Client: The target is a response regulatory domain-containing protein from the Telluria group.

Target sequence: MNQINARVLLVDDNKDAVDMVSQFLFIQRIDRRVAYNGASAVALLAEWPADIVLLDIEMPGMDGYETAIAMHALPRCAELPIVAWTGWDDPGSREAMARAHMVSRLTKPVAMAELLAMVSRFSSGDPTR

Starting minibinder: SSDDLEDLIKILYAILELLLDLFQFLSILRKRLEKKGKGKGKKRKSARKGISDLKREVKKLFGSVAKLLIRLIKEEEEQQ

A model of the two together, with the target as the first chain:
């Protein structure tokens, strides 16, 4: 009954951490994919329409704000929920998050229950009534 | 019984969550010790190595627990 029926894209340059989160979601039967930088995340999203993105801000090269802006410029992605994923010591910029149209923020380390609740709250894969 | 299997699965999920939280926390601590211009080279190097070694062990244990959990979930499904 209460299954998360959404495609989750996880973007983070900390490969081991994001792969562990990905495996946890896989065991939970959640359809998910990972990207380890902004450019590959945008490319993957163009081919695999996610319902929600969890996006690390502090990435080398293309940062999370630039990545979110590029994602929203893709066809049919203007309203894609993008959740900022930040470290406790890098709160990010409210202005930059607003400019990038990010819908919320998760602070690492994040409890998996909180992450799953965020996915449920913002994903459109299963209609909420 | 099937109740015992369900309980074990729940416990393994909790263990995975704890290991993931620990790994994320160690990653943050490791990053803080990389800051330039403030470290005493020897002590900070030793601490960074210790944290990196612990991260490796946590990752290995996470993998082992995940494999067991996947196997038990399949077993539970096959009881149906």
């Amino acid at each position: 009954m209460n299954q998360i029926n959404a495609r989750v894209l996880l973007v983070d340059d900390n490969k081991d951490a994001v792969d562990m989160v990905s495996q946890f979601l896989f065991i939970q039967r959640i359809d998910r994919r990972v990207a380890y930088n902004g450019a590959s995340a945008v490319a993957l999203l163009a081919e695999w329409p996610a319902d929600i993105v969890l996006l690390d801000i502090e990435m080398p090269g293309m940062d999370g704000y630039e990545t979110a802006i590029a994602m929203h410029a893709l066809p049919r992605c203007a309203e894609l929920p993008i959740v900022a994923w930040t470290g406790w010591d890098d709160p990010g910029s409210r202005e930059a998050m607003a400019r990038a149209h990010m819908v919320s923020r998760l602070t690492k380390p994040v409890a998996m229950a909180e992450l799953l609740a965020m996915v449920s709250r913002f994903s459109s894969g299963d209609p909420t009534r | 019984s099937s109740d015992d299997l369900e309980d074990l699965i729940k416990i393994l999920y909790a263990i995975l969550e704890l290991l993931l939280d620990l790994f994320q926390f160690l990653s943050i601590l490791r990053k803080r010790l990389e800051k330039k211009g403030k470290g005493k080279g020897k002590k900070r190097k030793s601490a960074r190595k210790g944290i990196s070694d612990l991260k490796r062990e946590v990752k290995k244990l996470f993998g082992s627990v995940a494999k067991l959990l996947i196997r038990l979930i399949k077993e539970e499904e096959e009881q149906q």

Consultant: All the structures and binding effects discussed here are computed, and none is measured.

Client: What happens with E to A at position 78 of the binder?

Consultant: The variant comes out level in the prediction, so the starting design remains the reference, the best so far against which each variant is compared. This position on the binder's second helix makes no steady contact with the target as either glutamate or alanine.

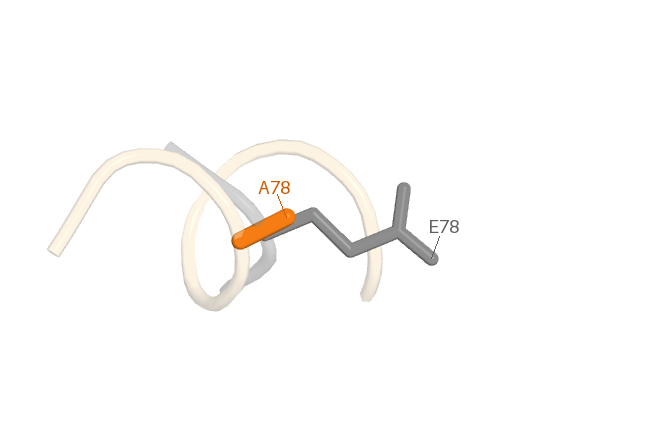
E to A at position 78, with no target residue near enough to draw; close-ups show the old side chain in gray, the new one in orange and any target residues in blue. These views use one predicted model apiece and draw its polar contacts as dashes; only those that persist from model to model count as bonds in the text.

Client: What about L to P at position 16?

Consultant: The calculation disfavors it. L16, on the binder's first helix, rests against the target's F24, while proline meets the target's I27 instead. The binder's Y13 loses the target's F24 and Q28, and its I28 loses the target's W88, although its I70 and I73 gain contacts. Proline lacks the backbone NH that a helix needs, so it may distort the helix and shift the binder's seating.

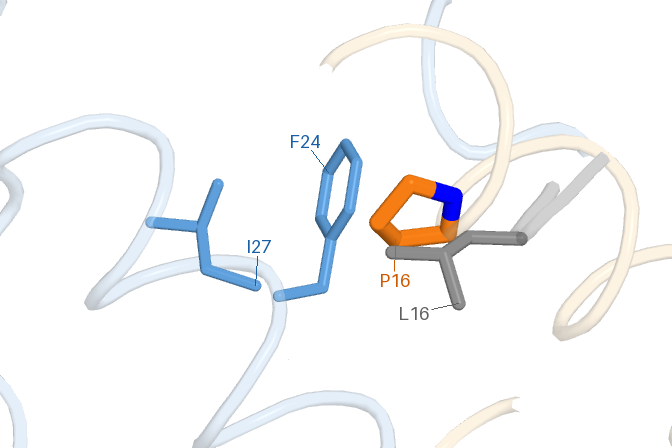
L to P at position 16, with the target's F24 and I27.

Client: And I to A at position 73?

Consultant: That variant comes out behind in the prediction. I73, on the second helix, only grazes the target's I27 and R29, and alanine keeps no steady contact. So small a loss hardly explains the result; isoleucine might also support the binder's own fold.

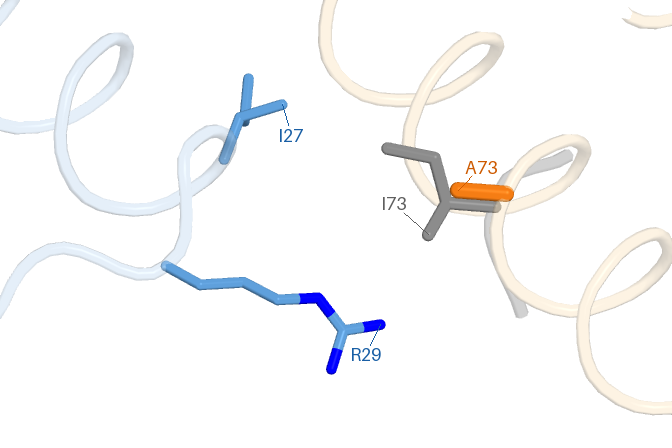
I to A at position 73, with the target's I27 and R29.

Client: How does F to L at position 62 fare?

Consultant: It is strongly disfavored by the calculation. F62, on the second helix, lies against the target's M20 and Q23. With leucine, the prediction cannot place the binder with confidence, so there are no dependable new contacts to compare. I infer that the broad aromatic ring matters, since leucine is also hydrophobic.

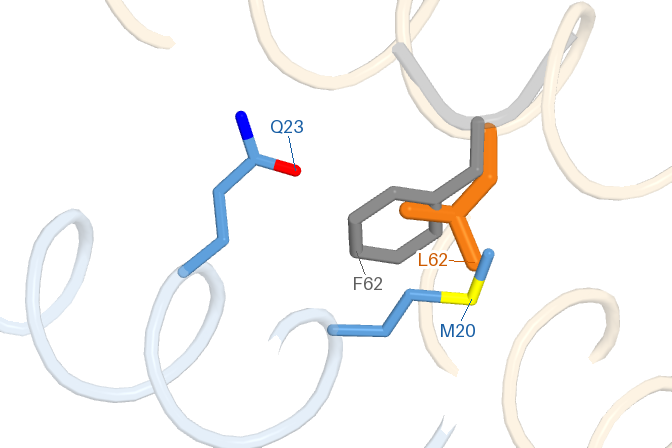
F to L at position 62, with the target's M20 and Q23.

Client: What does I to E at position 28 do?

Consultant: It comes out ahead in the prediction and becomes the reference. Isoleucine, on the first helix, touches the target's loop residues W88 and K108. Glutamate keeps both, adds the target's G87 and hydrogen bonds to the backbone of W88. The binder's L29 also reaches W88, while its K31 now lies near the like charge of K108. A carboxylate that can engage exposed loop backbone probably suits this spot better than a purely nonpolar group.

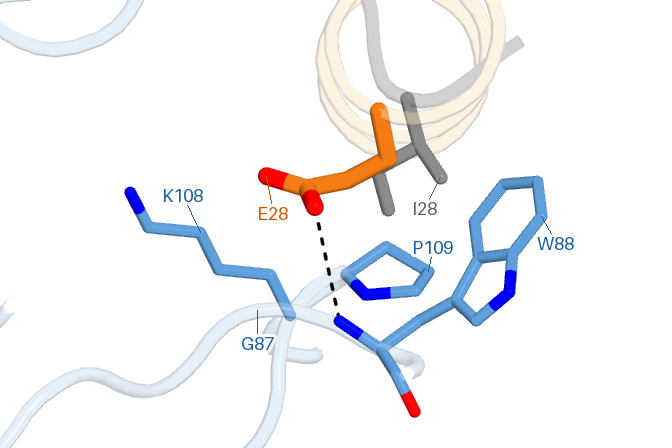
I to E at position 28, with the target's G87, W88, K108 and P109.

Client: With E28 in place, what about F to Y at position 23?

Consultant: The calculation has no real preference, and the reference keeps F23. Either ring, projecting from the first helix, sits against the target's D16, A17 and M20. Tyrosine adds a hydrogen bond to D16, but that may only repay the cost of taking the polar groups out of water.

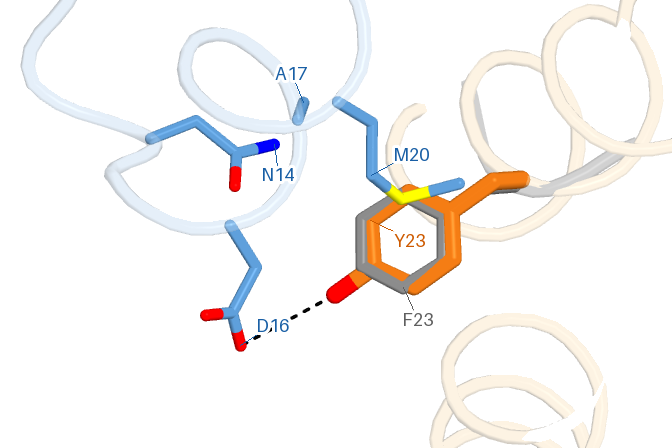
F to Y at position 23, with the target's N14, D16, A17 and M20.

Client: And L to F at position 20?

Consultant: Phenylalanine is disfavored by the calculation. Like leucine, it reaches from the first helix to the target's hydrophobic M20, V21 and M112. However, the binder's E28 loses its hydrogen bond to the backbone of the target's W88. The larger ring may nudge the helix enough to disturb that distant contact.

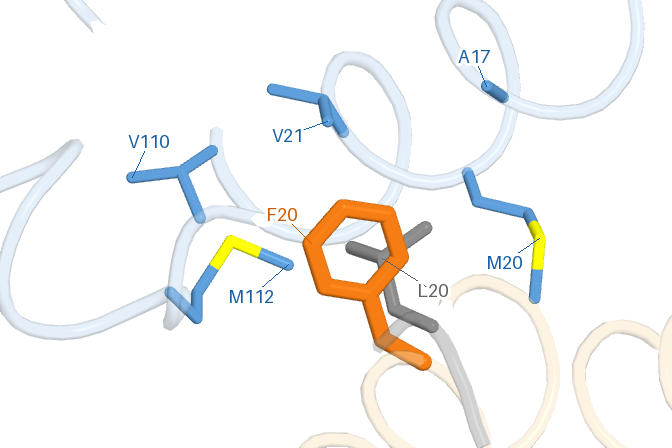
L to F at position 20, with the target's A17, M20, V21, V110 and M112.

Client: What comes of E to W at position 28?

Consultant: The prediction puts it behind the reference. Tryptophan still touches the target's W88, but gives up the backbone hydrogen bond and the contacts with the target's G87 and K108. The binder's L29 also loses W88. Elsewhere the binder's E17 gains a hydrogen bond to the backbone of the target's M112, and its K31 is no longer near K108, but these apparently do not compensate. Bulk seems a poor replacement for the carboxylate.

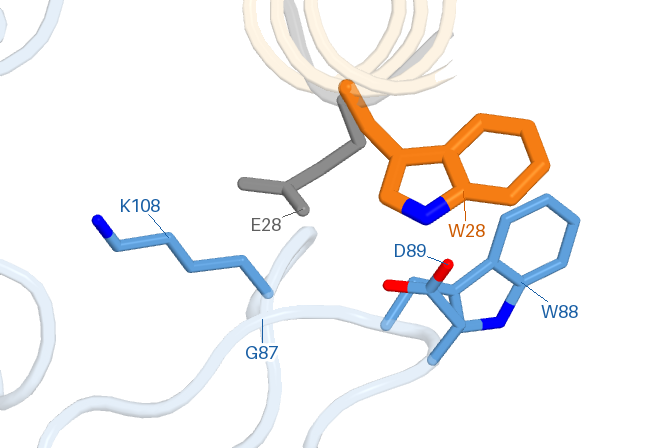
E to W at position 28, with the target's G87, W88, D89 and K108.

Client: How about F to H at position 62?

Consultant: Histidine comes out behind in the prediction. It holds on to the target's M20 but loses the target's Q23, and the binder's L16 comes away from the target's F24. A smaller, more polar ring probably cannot cover this face of the target helix as phenylalanine does.

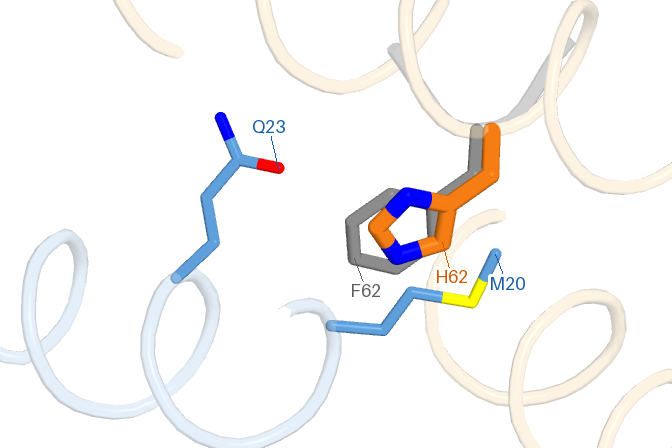
F to H at position 62, with the target's M20 and Q23.

Client: What is the effect of K to R at position 59?

Consultant: The two finish about even in the prediction, so K59 stays. Both side chains extend from the second helix to form a salt bridge with the target's D16, and arginine also touches the target's M20. Either positive group appears to serve.

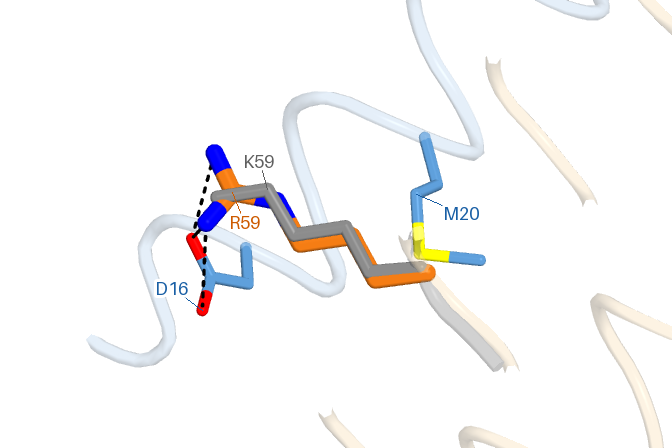
K to R at position 59, with the target's D16 and M20.

Client: What about F to L at position 62, now that the reference carries E28?

Consultant: It falls far behind in the prediction. Leucine contacts the target's M20 but not its Q23, and the binder's L20 loses the target's V21. Both leucine and histidine thus miss Q23, which suggests that phenylalanine's reach matters, though the contacts do not show why leucine costs more.

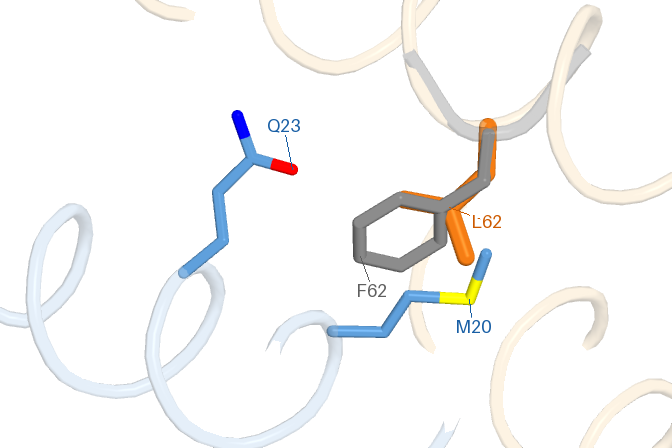
F to L at position 62 in the E28 design, with the target's M20 and Q23.

Client: And L to M at position 69?

Consultant: The calculation disfavors this substitution. L69, on the second helix, sits firmly against the target's I27, whereas methionine only brushes it. A flexible, unbranched chain may present less surface at the right spot than leucine's forked tip.

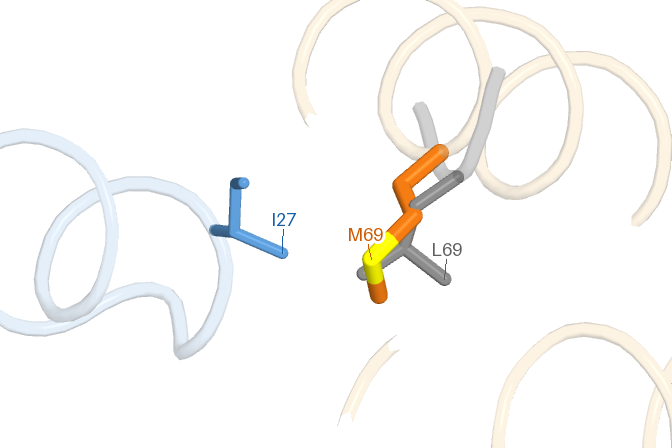
L to M at position 69, with the target's I27.

Client: Where does E to V at position 28 land?

Consultant: Behind the reference in the prediction. Valine keeps only the target's W88, without the backbone hydrogen bond or the contacts with the target's G87 and K108. The binder's F25 and L29 both lose W88, and its K31 no longer lies near K108. Isoleucine, tryptophan and valine all lack glutamate's hydrogen bond and all trail it, which points to that bond as an anchor for this part of the helix.

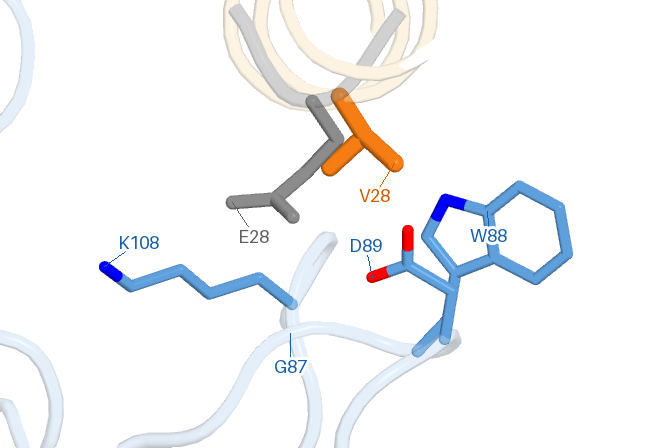
E to V at position 28, with the target's G87, W88, D89 and K108.

Client: What happens with I to V at position 70?

Consultant: The prediction is essentially unchanged, and I70 is retained. Valine still reaches from the second helix to the target's I27, so the missing methyl group seems dispensable. The binder's K31 is also no longer close to the like charge of the target's K108, with no evident net benefit.

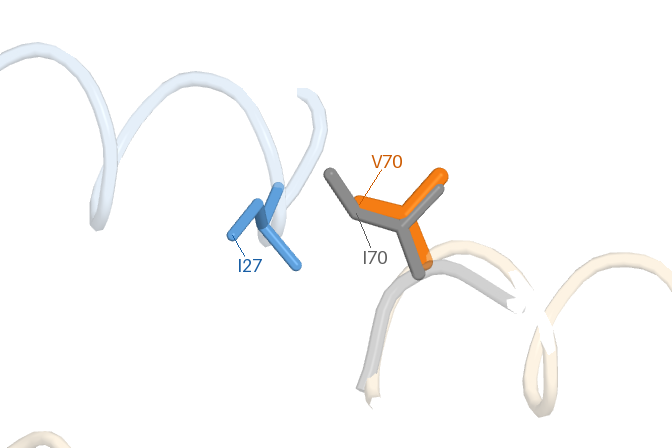
I to V at position 70, with the target's I27.

Client: And L to V at position 69?

Consultant: Valine is disfavored by the calculation. It makes only glancing contact with the target's I27, and the binder's Y13 loses the target's F24 and Q28. Shorter valine and longer methionine both loosen the contact with I27, so leucine's particular shape is probably what fits.

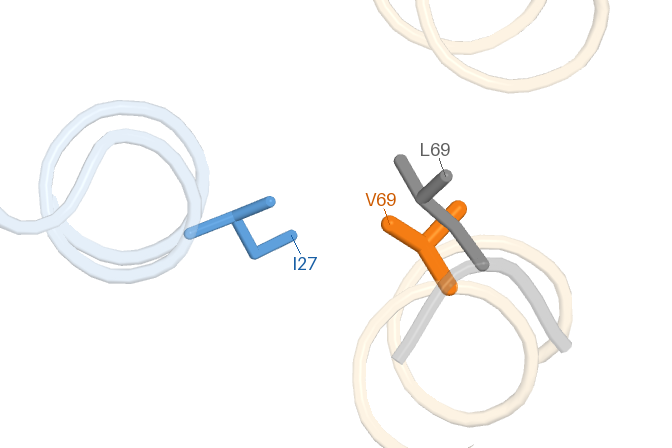
L to V at position 69, with the target's I27.

Client: How does D to F at position 21 turn out?

Consultant: It is favored by the calculation, and this variant, which also carries E28, becomes the reference. Aspartate, on the first helix, scarcely reaches the target's P109, V110 and A111, while phenylalanine lies against that stretch of loop. Those side chains are nonpolar, so a ring that covers them plausibly suits the surface better than a short, charged group.

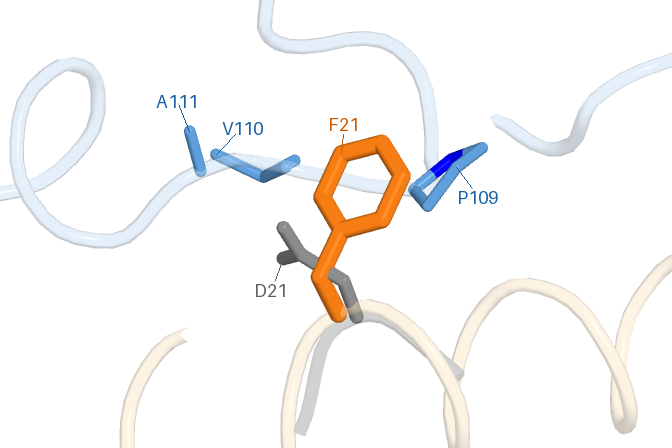
D to F at position 21, with the target's P109, V110 and A111.

Client: With F21 present, what about F to Y at position 23?

Consultant: The calculation neither favors nor disfavors it, so F23 stays. As before, tyrosine keeps the contacts with the target's D16, A17 and M20 and adds a hydrogen bond to D16. An extra hydrogen bond need not improve predicted binding.

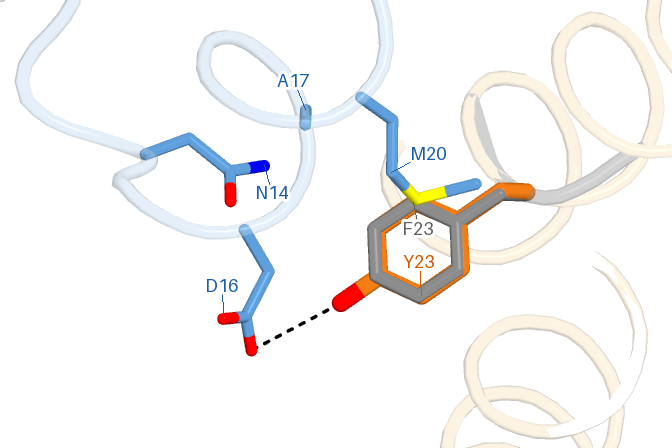
F to Y at position 23 in the F21 design, with the target's N14, D16, A17 and M20.

Client: Which design is best overall?

Consultant: The one with I to E at position 28 and D to F at position 21. It comes out far ahead of the starting design in the prediction, and its interface is modelled with confidence.

Final sequence: SSDDLEDLIKILYAILELLLFLFQFLSELRKRLEKKGKGKGKKRKSARKGISDLKREVKKLFGSVAKLLIRLIKEEEEQQ

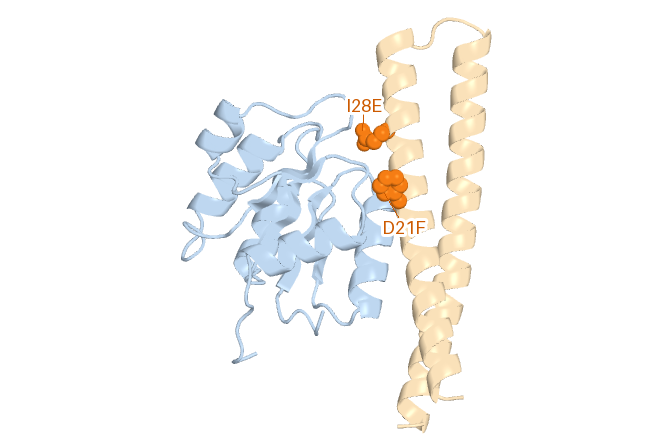
The whole final complex, with the target in pale blue, the binder in pale orange and the side chains that differ from the start as orange spheres.

Client: What does this target want from a binder?

Consultant: The predictions favor hydrophobic side chains of well-matched shape along the target helix that carries M20, Q23, F24 and I27. On the binder, that means leucine at 16 against F24, leucine at 20 against M20, V21 and M112, phenylalanine at 62 across M20 and Q23, and leucine at 69 against I27. At the target's loops, they favor phenylalanine at binder position 21 over P109 to A111, and glutamate at 28 to hydrogen bond with the backbone of W88.

Other binder positions allow some choice: phenylalanine or tyrosine at 23, lysine or arginine at 59 opposite the target's D16, isoleucine or valine at 70, and glutamate or alanine at 78. The final model also has salt bridges from the binder's K31, R32 and E77 to the target's E58, D89 and R29, respectively, but no variant tests their worth.

The predictions argue against proline at binder position 16, phenylalanine at 20, nonpolar side chains at 28, methionine or valine at 69, and alanine at 73. Above all, they favor keeping F62, where histidine is disfavored and leucine strongly so.